Scientist: This site mixes exposed aromatic rings with acidic side chains, so a binder has to cover greasy surface without stranding charges away from water. What are we working with?

The target is a DUF6980 domain-containing protein from Carbonactinospora thermoautotrophica: MSDQAGALPPVEAPQNHDQCCAQMAYAITADDLAFHYSARLREYGIDYKGGGSFQEIEYCPWCGKKLPPPLTEEWYDRVRELGFENPWLVEDDDLPEELRTDRWWKQAGL

The starting binder is a nanobody of 119 residues: QVKLQESGGGLVQPGESLTLSCAVSVRFPSFSLMGWYRQAPGKQREMVASIFKRGSTEYLDSVKGRFTVSRDNTKNTVKLQMNSLKPEDTAIYYCNAAGRRDSGGYEYWGQGTQVTVSS

Here is the predicted structure of the unmutated complex.
């Protein structure tokens, strides 16, 4: 039986609970759900079967809180300011590390 | 499979108007940016107008005030209203839809529709 001293947190979930609830914190790292999450864009959604796109959600399906708005336009503008003509297709190796993760918008207080 | 289909091109006289429309084949897509590019013979393709899902727009300087881009997310269409057309607006106009996932970016193009403004 498990030892109570060792309740394990979800794999890779932020220990500071950046998400609205534990179920969302699990879902954004899960690879067994058709759940779309992008940390750099702060996008939440449900993947279309067959890939390609997703359908955006505005509320957490578990706790019902309204999700923060996506930062897709802001990310796009930041990448354009670096001189890239088509931000959507820029390879990660060409981007500053903070624009590959949630760090750019956390650092900016968004 | 995502497909984009333009319509509304044609031949017009200077000062006239056209409306281009672009239909998207999938339901309720989350394309972050949709818009219009154009390419005249011998020139590089250039962005004409773009519109984010939430409504923010951008325009090529030479078309500001004459062209208006709009987007209907329930019909999955993007339109370009082109007023006060000039011969220098003559080009093939392409619909574009784009976005990004953590695994990489994606972009779709229509086949293009010709707009010709008599000189």
């Amino acid at each position: 039986m498990s030892d109570q001293a060792g309740a394990l947190p979800p794999v890779e979930a932020p220990q500071n609970h950046d998400q609205c609830c534990a179920q969302m914190a699990y879902a954004i790292t899960a690879d067994d759900l058709a759940f779309h999450y992008s940390a750099r864009l702060r996008e939440y959604g449900i993947d279309y079967k067959g890939g390609g796109s997703f359908q955006e959600i505005e509320y957490c399906p578990w706790c019902g809180k309204k999700l923060p708005p996506p930062l897709t336009e802001e990310w796009y503008d930041r990448v354009r300011e670096l001189g890239f003509e088509n931000p959507w297709l820029v390879e990660d190796d060409d981007l500053p590390e903070e624009l590959r993760t949630d760090r750019w918008w956390k650092q900016a207080g968004l | 499979q995502v497909k984009l289909q333009e319509s509304g091109g044609g031949l017009v006289q200077p000062g006239e108007s056209l409306t281009l429309s672009c239909a998207v084949s999938v339901r309720f897509p989350s394309f972050s940016l949709m818009g219009w590019y154009r390419q005249a013979p011998g020139k590089q393709r250039e962005m004409v107008a773009s519109i984010f899902k939430r409504g923010s727009t951008e325009y090529l300087d030479s078309v500001k005030g004459r062209f208006t881009v709009s987007r209907d997310n329930t019909k999955n269409t993007v339109k370009l209203q082109m007023n006060s057309l000039k011969p220098e607006d003559t080009a093939i106009y392409y619909c574009n839809a784009a976005g990004r996932r953590d695994s990489g970016g994606y972009e779709y193009w229509g086949q293009g529709t010709q707009v010709t403004v008599s000189s």

Colleague: Every structure here is a prediction, and every verdict on binding is computed from the modelled interface rather than measured. Numbering is sequential along each chain, with no antibody scheme. All mutations are in the binder, and each candidate is built on and compared with the incumbent, the best design so far.

Scientist: What happens with Arg100Ser and Gly105Leu, both in CDR3?

Colleague: Together they are predicted to weaken binding greatly. Arg100 lies against the target's Trp75 and Trp88, hydrogen-bonds to its backbone and forms a salt bridge with its Asp92. Serine instead reaches the target's Glu43 and Phe54. Leu105 loses glycine's backbone hydrogen bond to the target's Trp88, and the whole pose shifts. Either mutation could be responsible.

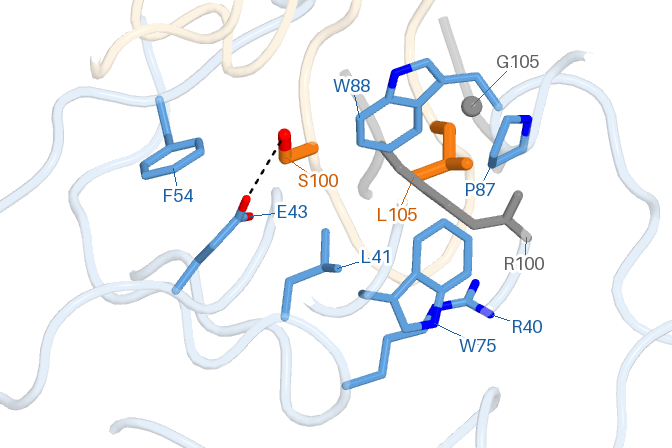
Arg100Ser and Gly105Leu near the target's Glu43, Phe54, Trp75 and Trp88, with old side chains gray, new ones orange and target residues blue. Only one of the repeated predictions is pictured each time, with dashes for its possible hydrogen bonds; the text counts only contacts that most of the models share.

Scientist: And Gly99Arg, in the same loop?

Colleague: That is a predicted loss. Glycine only grazes the target's Trp88, whereas arginine rests on its Ser53 and Phe54 and hydrogen-bonds to its Gly52 backbone. The added contacts don't explain the result; perhaps the loop needs glycine's conformational freedom.

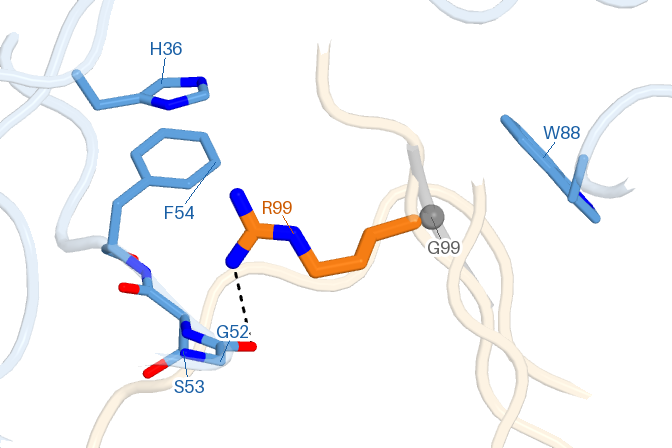
Gly99Arg with the target's Gly52, Ser53, Phe54 and Trp88.

Scientist: How does Ser56Arg in CDR2 fare alongside Arg100Gly?

Colleague: Predicted binding is about unchanged, so the starting design remains the incumbent. Arg56 replaces a hydrogen bond to the target's Glu73 with salt bridges to its Glu73 and Asp77, while Gly100 gives up Arg100's extensive contacts. A gain may be cancelling a loss, but this candidate cannot separate them.

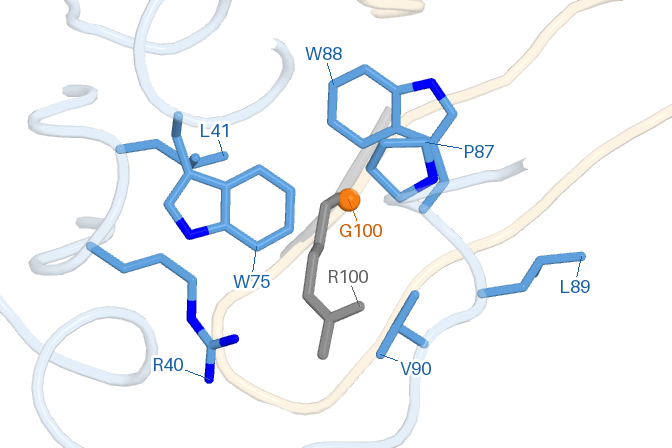
Arg100Gly with the target's Arg40, Trp75, Trp88 and Val90.

Scientist: What about Leu33Phe in CDR1?

Colleague: It is predicted to be tolerated, with no clear gain. Both side chains sit against the target's Tyr76 and Trp88, which suggests that leucine already supplies enough hydrophobic cover. We keep it.

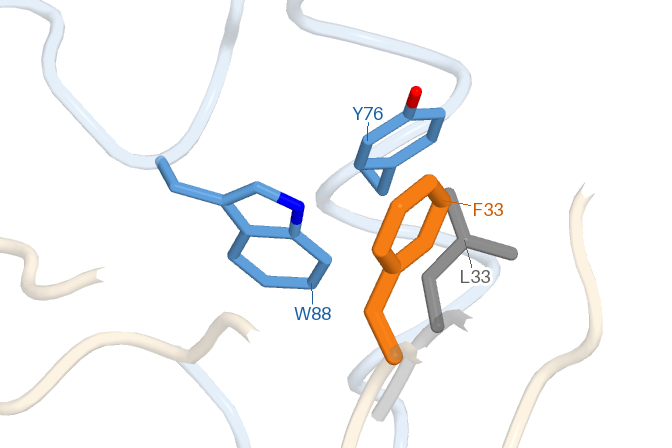
Leu33Phe beside the target's Tyr76 and Trp88.

Scientist: And Lys53Arg in CDR2?

Colleague: Predicted binding stays much the same, and lysine is retained. Either residue forms a salt bridge with the target's Glu56, so the shape of the positive group seems to matter little.

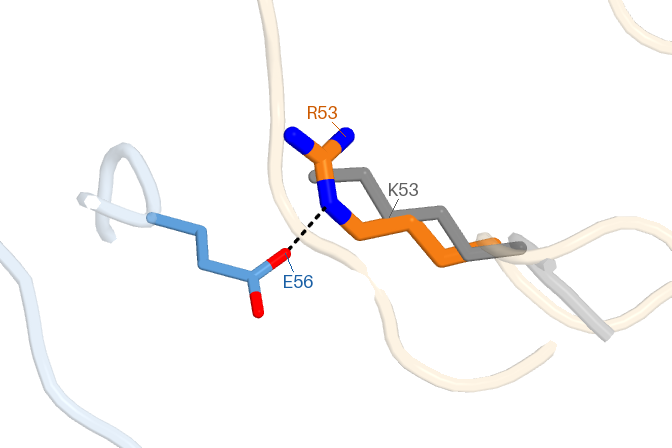
Lys53Arg with the target's Glu56.

Scientist: What does Gly105Val do?

Colleague: It is predicted to be damaging. Valine touches the target's Trp88 but loses the backbone hydrogen bond to it, as leucine did. The binder's Leu33 also comes away from the target's Tyr76 and Trp88. A side chain here probably hinders the close approach of the two backbones.

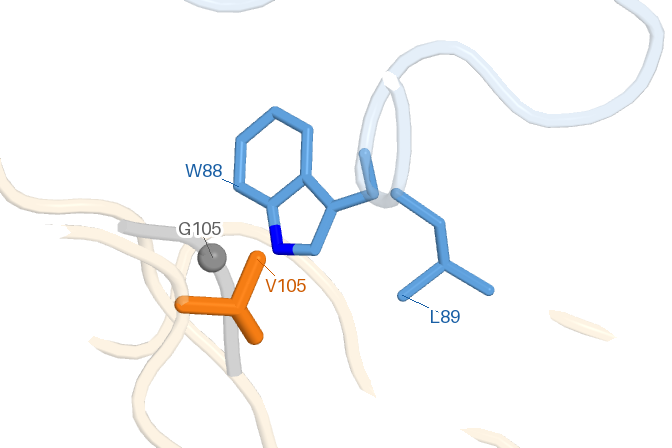
Gly105Val near the target's Trp88 and Leu89.

Scientist: Suppose the candidate carries Ser56Pro.

Colleague: Predicted binding is reduced. Serine hydrogen-bonds to the target's Glu73, whereas proline merely leans on it. With no hydrogen bond donor and a constrained backbone, proline is plausibly a poor neighbour for a carboxylate.

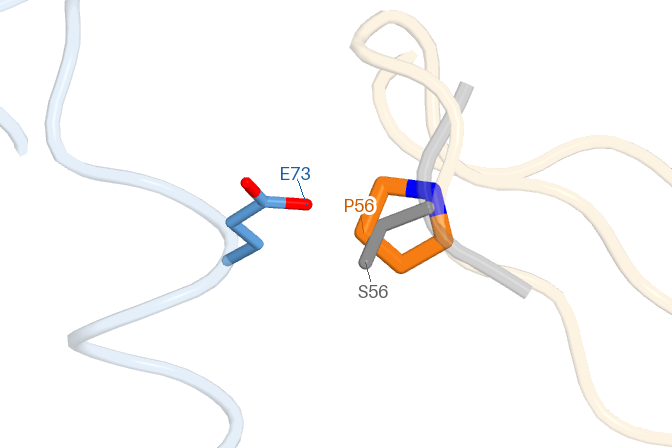
Ser56Pro next to the target's Glu73.

Scientist: How about Phe52Arg, also in CDR2?

Colleague: The mutation is predicted to weaken binding. Phenylalanine contacts the target's Glu73, Tyr76 and Trp88. Arginine adds salt bridges to Glu73 and Asp77 there but lets go of Trp88, and the binder's Leu33 and Arg54 lose contacts too. The new charge pairs apparently don't repay the disrupted packing.

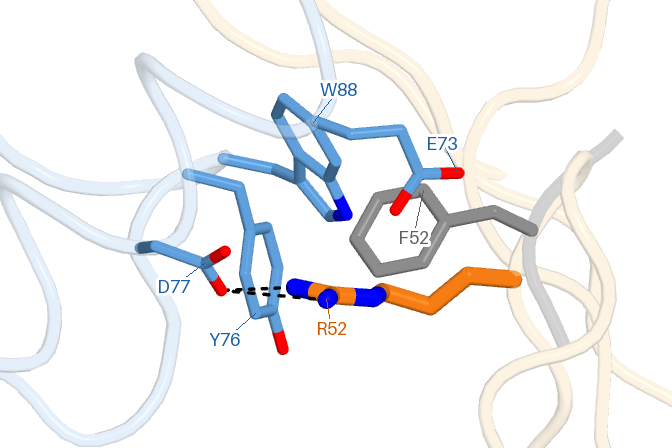
Phe52Arg among the target's Glu73, Tyr76, Asp77 and Trp88.

Scientist: What comes of Phe28Tyr in CDR1 with Arg101Tyr in CDR3?

Colleague: The pair is predicted to strengthen binding and becomes the incumbent. Arg101 touches the target's His36 and forms a salt bridge with its Asp47. Tyr101 keeps both partners, now hydrogen-bonding to Asp47, and spreads across the target's Gly52, Ser53 and Phe54. Tyr28 makes only light contact, losing Phe28's backbone hydrogen bond to the target's Tyr48. The broad fit of Tyr101 is a tempting explanation, but neither mutation is tested alone.

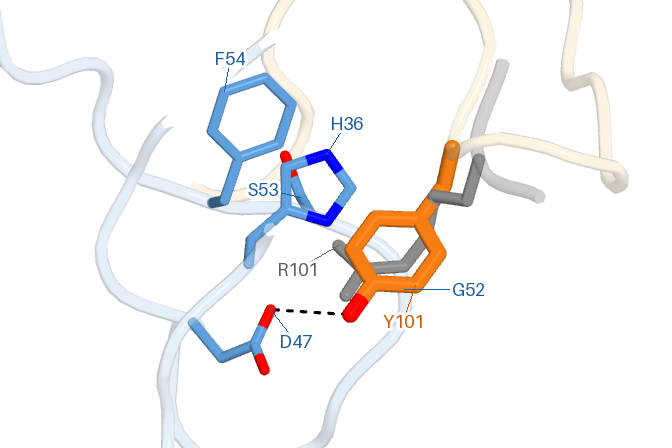
Arg101Tyr with the target's His36, Asp47, Gly52, Ser53 and Phe54.

Scientist: With those tyrosines in place, what about Tyr106Phe in CDR3?

Colleague: There is no real predicted change, so Tyr106 stays. Both rings only brush the target's Trp88 and Leu89, and the hydroxyl seems to contribute little in this design.

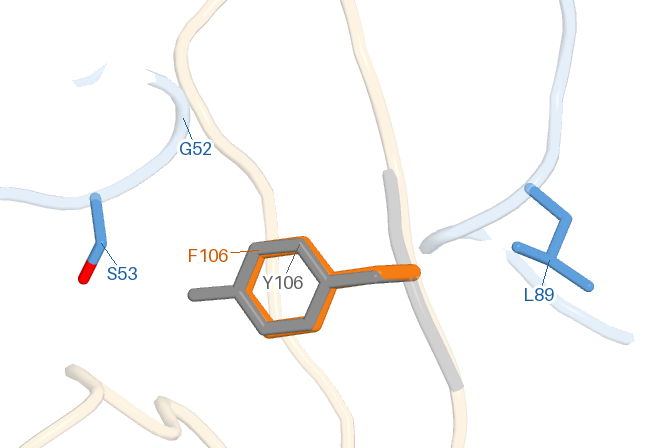
Tyr106Phe near the target's Gly52, Ser53 and Leu89.

Scientist: And Pro29Ile in CDR1?

Colleague: A predicted gain, and it joins the incumbent. Proline hardly reaches the target's Ser53, while isoleucine settles against it. Closer packing may be the reason, though removing proline could also relax the loop.

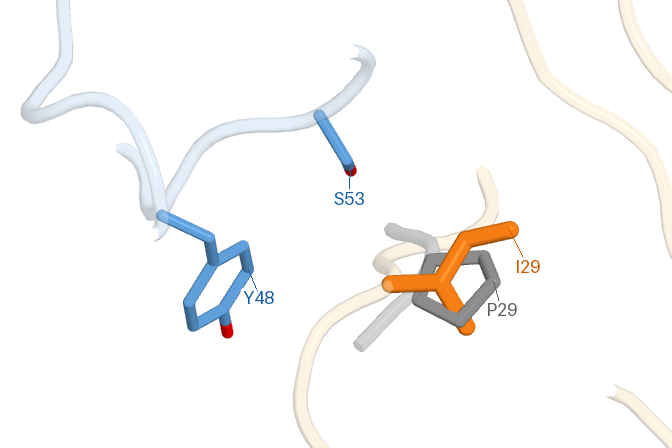
Pro29Ile beside the target's Tyr48 and Ser53.

Scientist: What is the outcome for Arg100Ile?

Colleague: Predicted binding is reduced. Isoleucine still contacts the target's Trp75 and Trp88, but cannot replace the salt bridge to its Asp92 or the hydrogen bonds to its backbone at Pro87, Trp88 and Val90. Those polar contacts seem worth having, even with the target's positive Arg40 nearby.

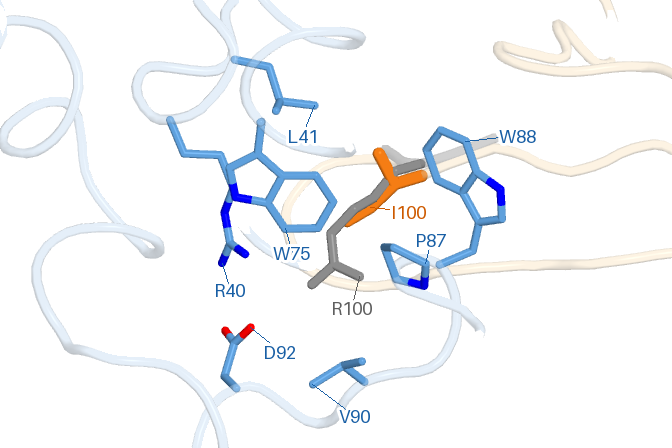
Arg100Ile with the target's Arg40, Trp75, Pro87, Trp88, Val90 and Asp92.

Scientist: Take Arg27Lys in CDR1 together with Tyr106Leu.

Colleague: That candidate shows a large predicted loss. Lys27 drops arginine's faint contact with the target's Tyr48, and Leu106 stays as peripheral as tyrosine. Elsewhere, the binder's Arg100 and Asp102 lose hydrogen bonds to the target's Pro87 and Ser38, respectively. The direct contacts hardly explain so large an effect, and neither mutation can be singled out.

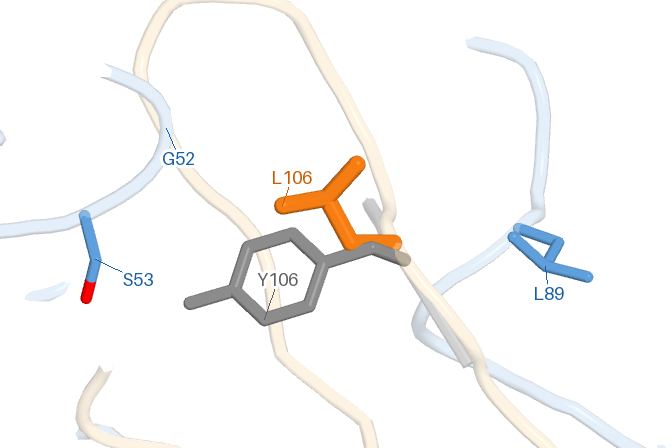
Tyr106Leu near the target's Gly52, Ser53 and Leu89.

Scientist: What about Asp102Tyr in CDR3?

Colleague: It is predicted to be tolerated, without displacing the incumbent. Aspartate hydrogen-bonds to the target's Ser38 and pairs with its Arg40. Tyrosine instead lies along the target's His36, Tyr37 and Ser38, hydrogen-bonding to His36 and the Tyr37 backbone. It looks like an even trade.

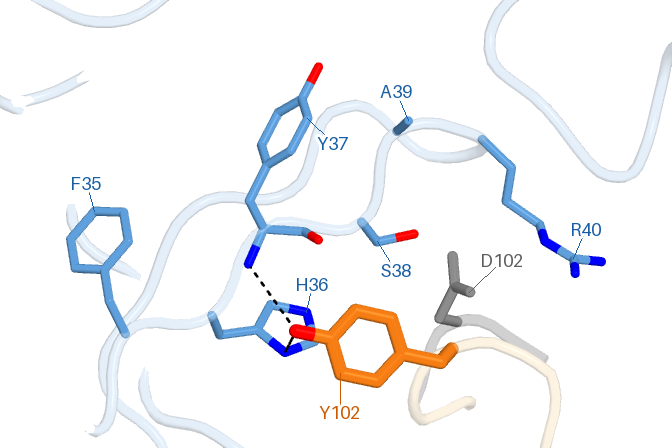
Asp102Tyr with the target's His36, Tyr37, Ser38 and Arg40.

Scientist: And Ser56Arg on its own?

Colleague: It is predicted to be advantageous and is carried forward. Serine's hydrogen bond to the target's Glu73 again gives way to salt bridges with its Glu73 and Asp77. Unlike Phe52Arg, this reaches the acidic pair without sacrificing an aromatic contact. It also suggests that Arg100Gly masked a benefit earlier, although the background differs.

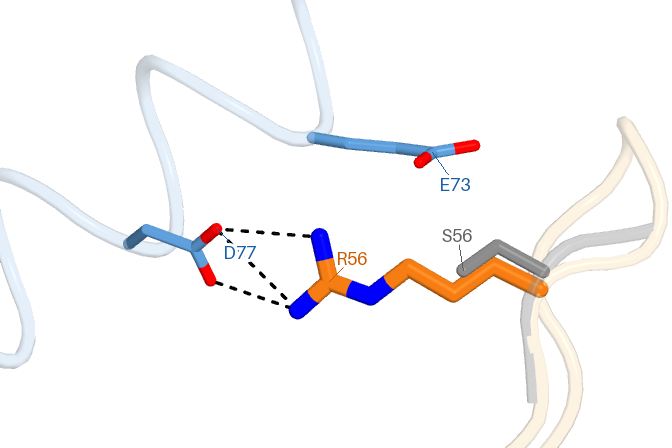
Ser56Arg with the target's Glu73 and Asp77.

Scientist: How do Arg27Trp and Ser32Phe fare, both in CDR1?

Colleague: They are predicted to be severely damaging as a pair. Trp27 merely skims the target's Gln55. Ser32 rests on the target's Trp88, and phenylalanine extends to its Glu43, Phe54 and Thr72 as well. However, the binder's Phe52 leaves Trp88, and its Ser30 loses hydrogen bonds to the target's Ser53 and Phe54. Crowding by Phe32 is plausible, but Trp27 may also contribute.

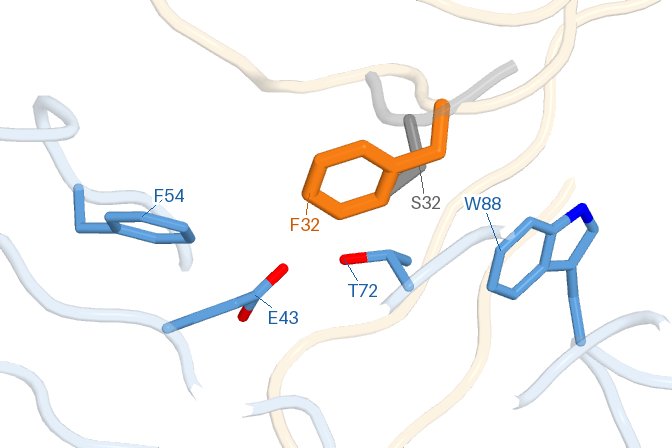
Ser32Phe among the target's Glu43, Phe54, Thr72 and Trp88.

Scientist: What does Gly99Thr do?

Colleague: Predicted binding is sharply reduced. Threonine, like glycine, scarcely touches the target's Trp88, yet the binder's Tyr101 loses its hydrogen bond to the target's Asp47, and Ser30 loses the same bonds as in the previous candidate. Since arginine is also unfavorable here, I infer that glycine permits a loop shape that positions its neighbours.

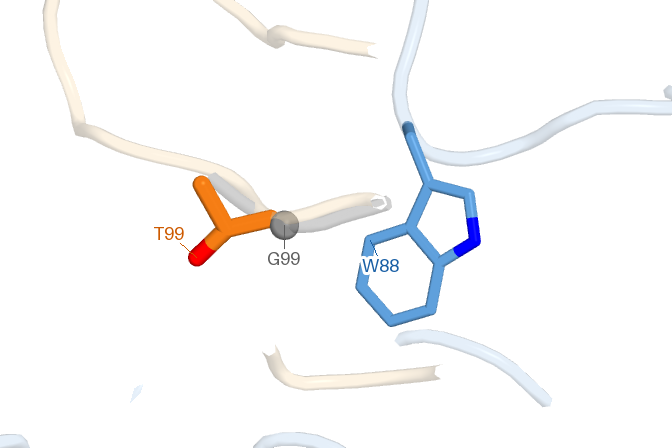
Gly99Thr beside the target's Trp88.

Scientist: And Arg27Val?

Colleague: It is predicted to weaken binding. Arginine only glances off the target's Tyr48, and valine has no persistent contact. Once more the binder's Ser30 loses its hydrogen bonds to the target's Ser53 and Phe54. Arg27 may support the CDR1 conformation, but its own contacts don't show how.

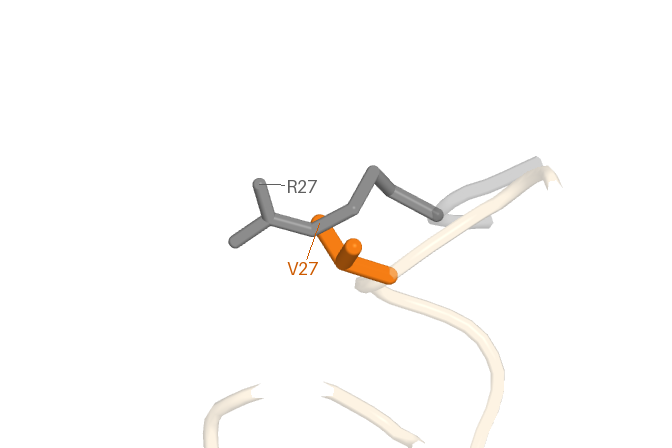
Arg27Val, with no target residue close enough to be drawn.

Scientist: Which design comes out best overall?

Colleague: The one carrying Phe28Tyr, Pro29Ile, Ser56Arg and Arg101Tyr. Its predicted binding is greatly improved over the start, and its modelled interface is confident.

Its sequence is: QVKLQESGGGLVQPGESLTLSCAVSVRYISFSLMGWYRQAPGKQREMVASIFKRGRTEYLDSVKGRFTVSRDNTKNTVKLQMNSLKPEDTAIYYCNAAGRYDSGGYEYWGQGTQVTVSS

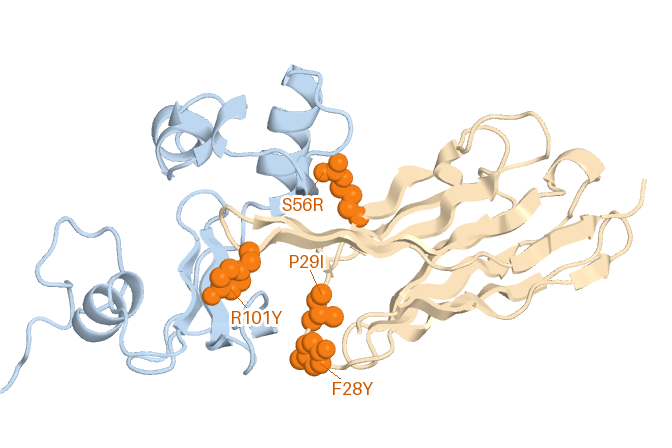
The whole final complex, with the target pale blue, the binder pale orange and side chains that differ from the start as orange spheres.

Scientist: So what does this target want from a binder?

Colleague: The predictions favor hydrophobic cover over the target's Tyr76 and Trp88, supplied by the binder's Phe52 and either leucine or phenylalanine at 33. Around that patch they favor positive partners for the target's acids: arginine at 56 for Glu73 and Asp77, lysine or arginine at 53 for Glu56, and arginine at 100 for Asp92 and the nearby backbone.

Along the target's Ser53 and Phe54, they favor the binder's Ile29, hydrogen bonds from its Ser30, and its Tyr101, though that tyrosine's benefit is seen only together with Tyr28. Binder position 102 accepts aspartate or tyrosine, and 106 either tyrosine or phenylalanine.

In the binder, the predictions argue against replacing Gly99, Gly105 or Arg27, against proline at 56 or arginine at 52, and more tentatively against bulk at 32. Extra contacts at one position often come with losses at others, so the favored mutations are those that fit while preserving the aromatic packing.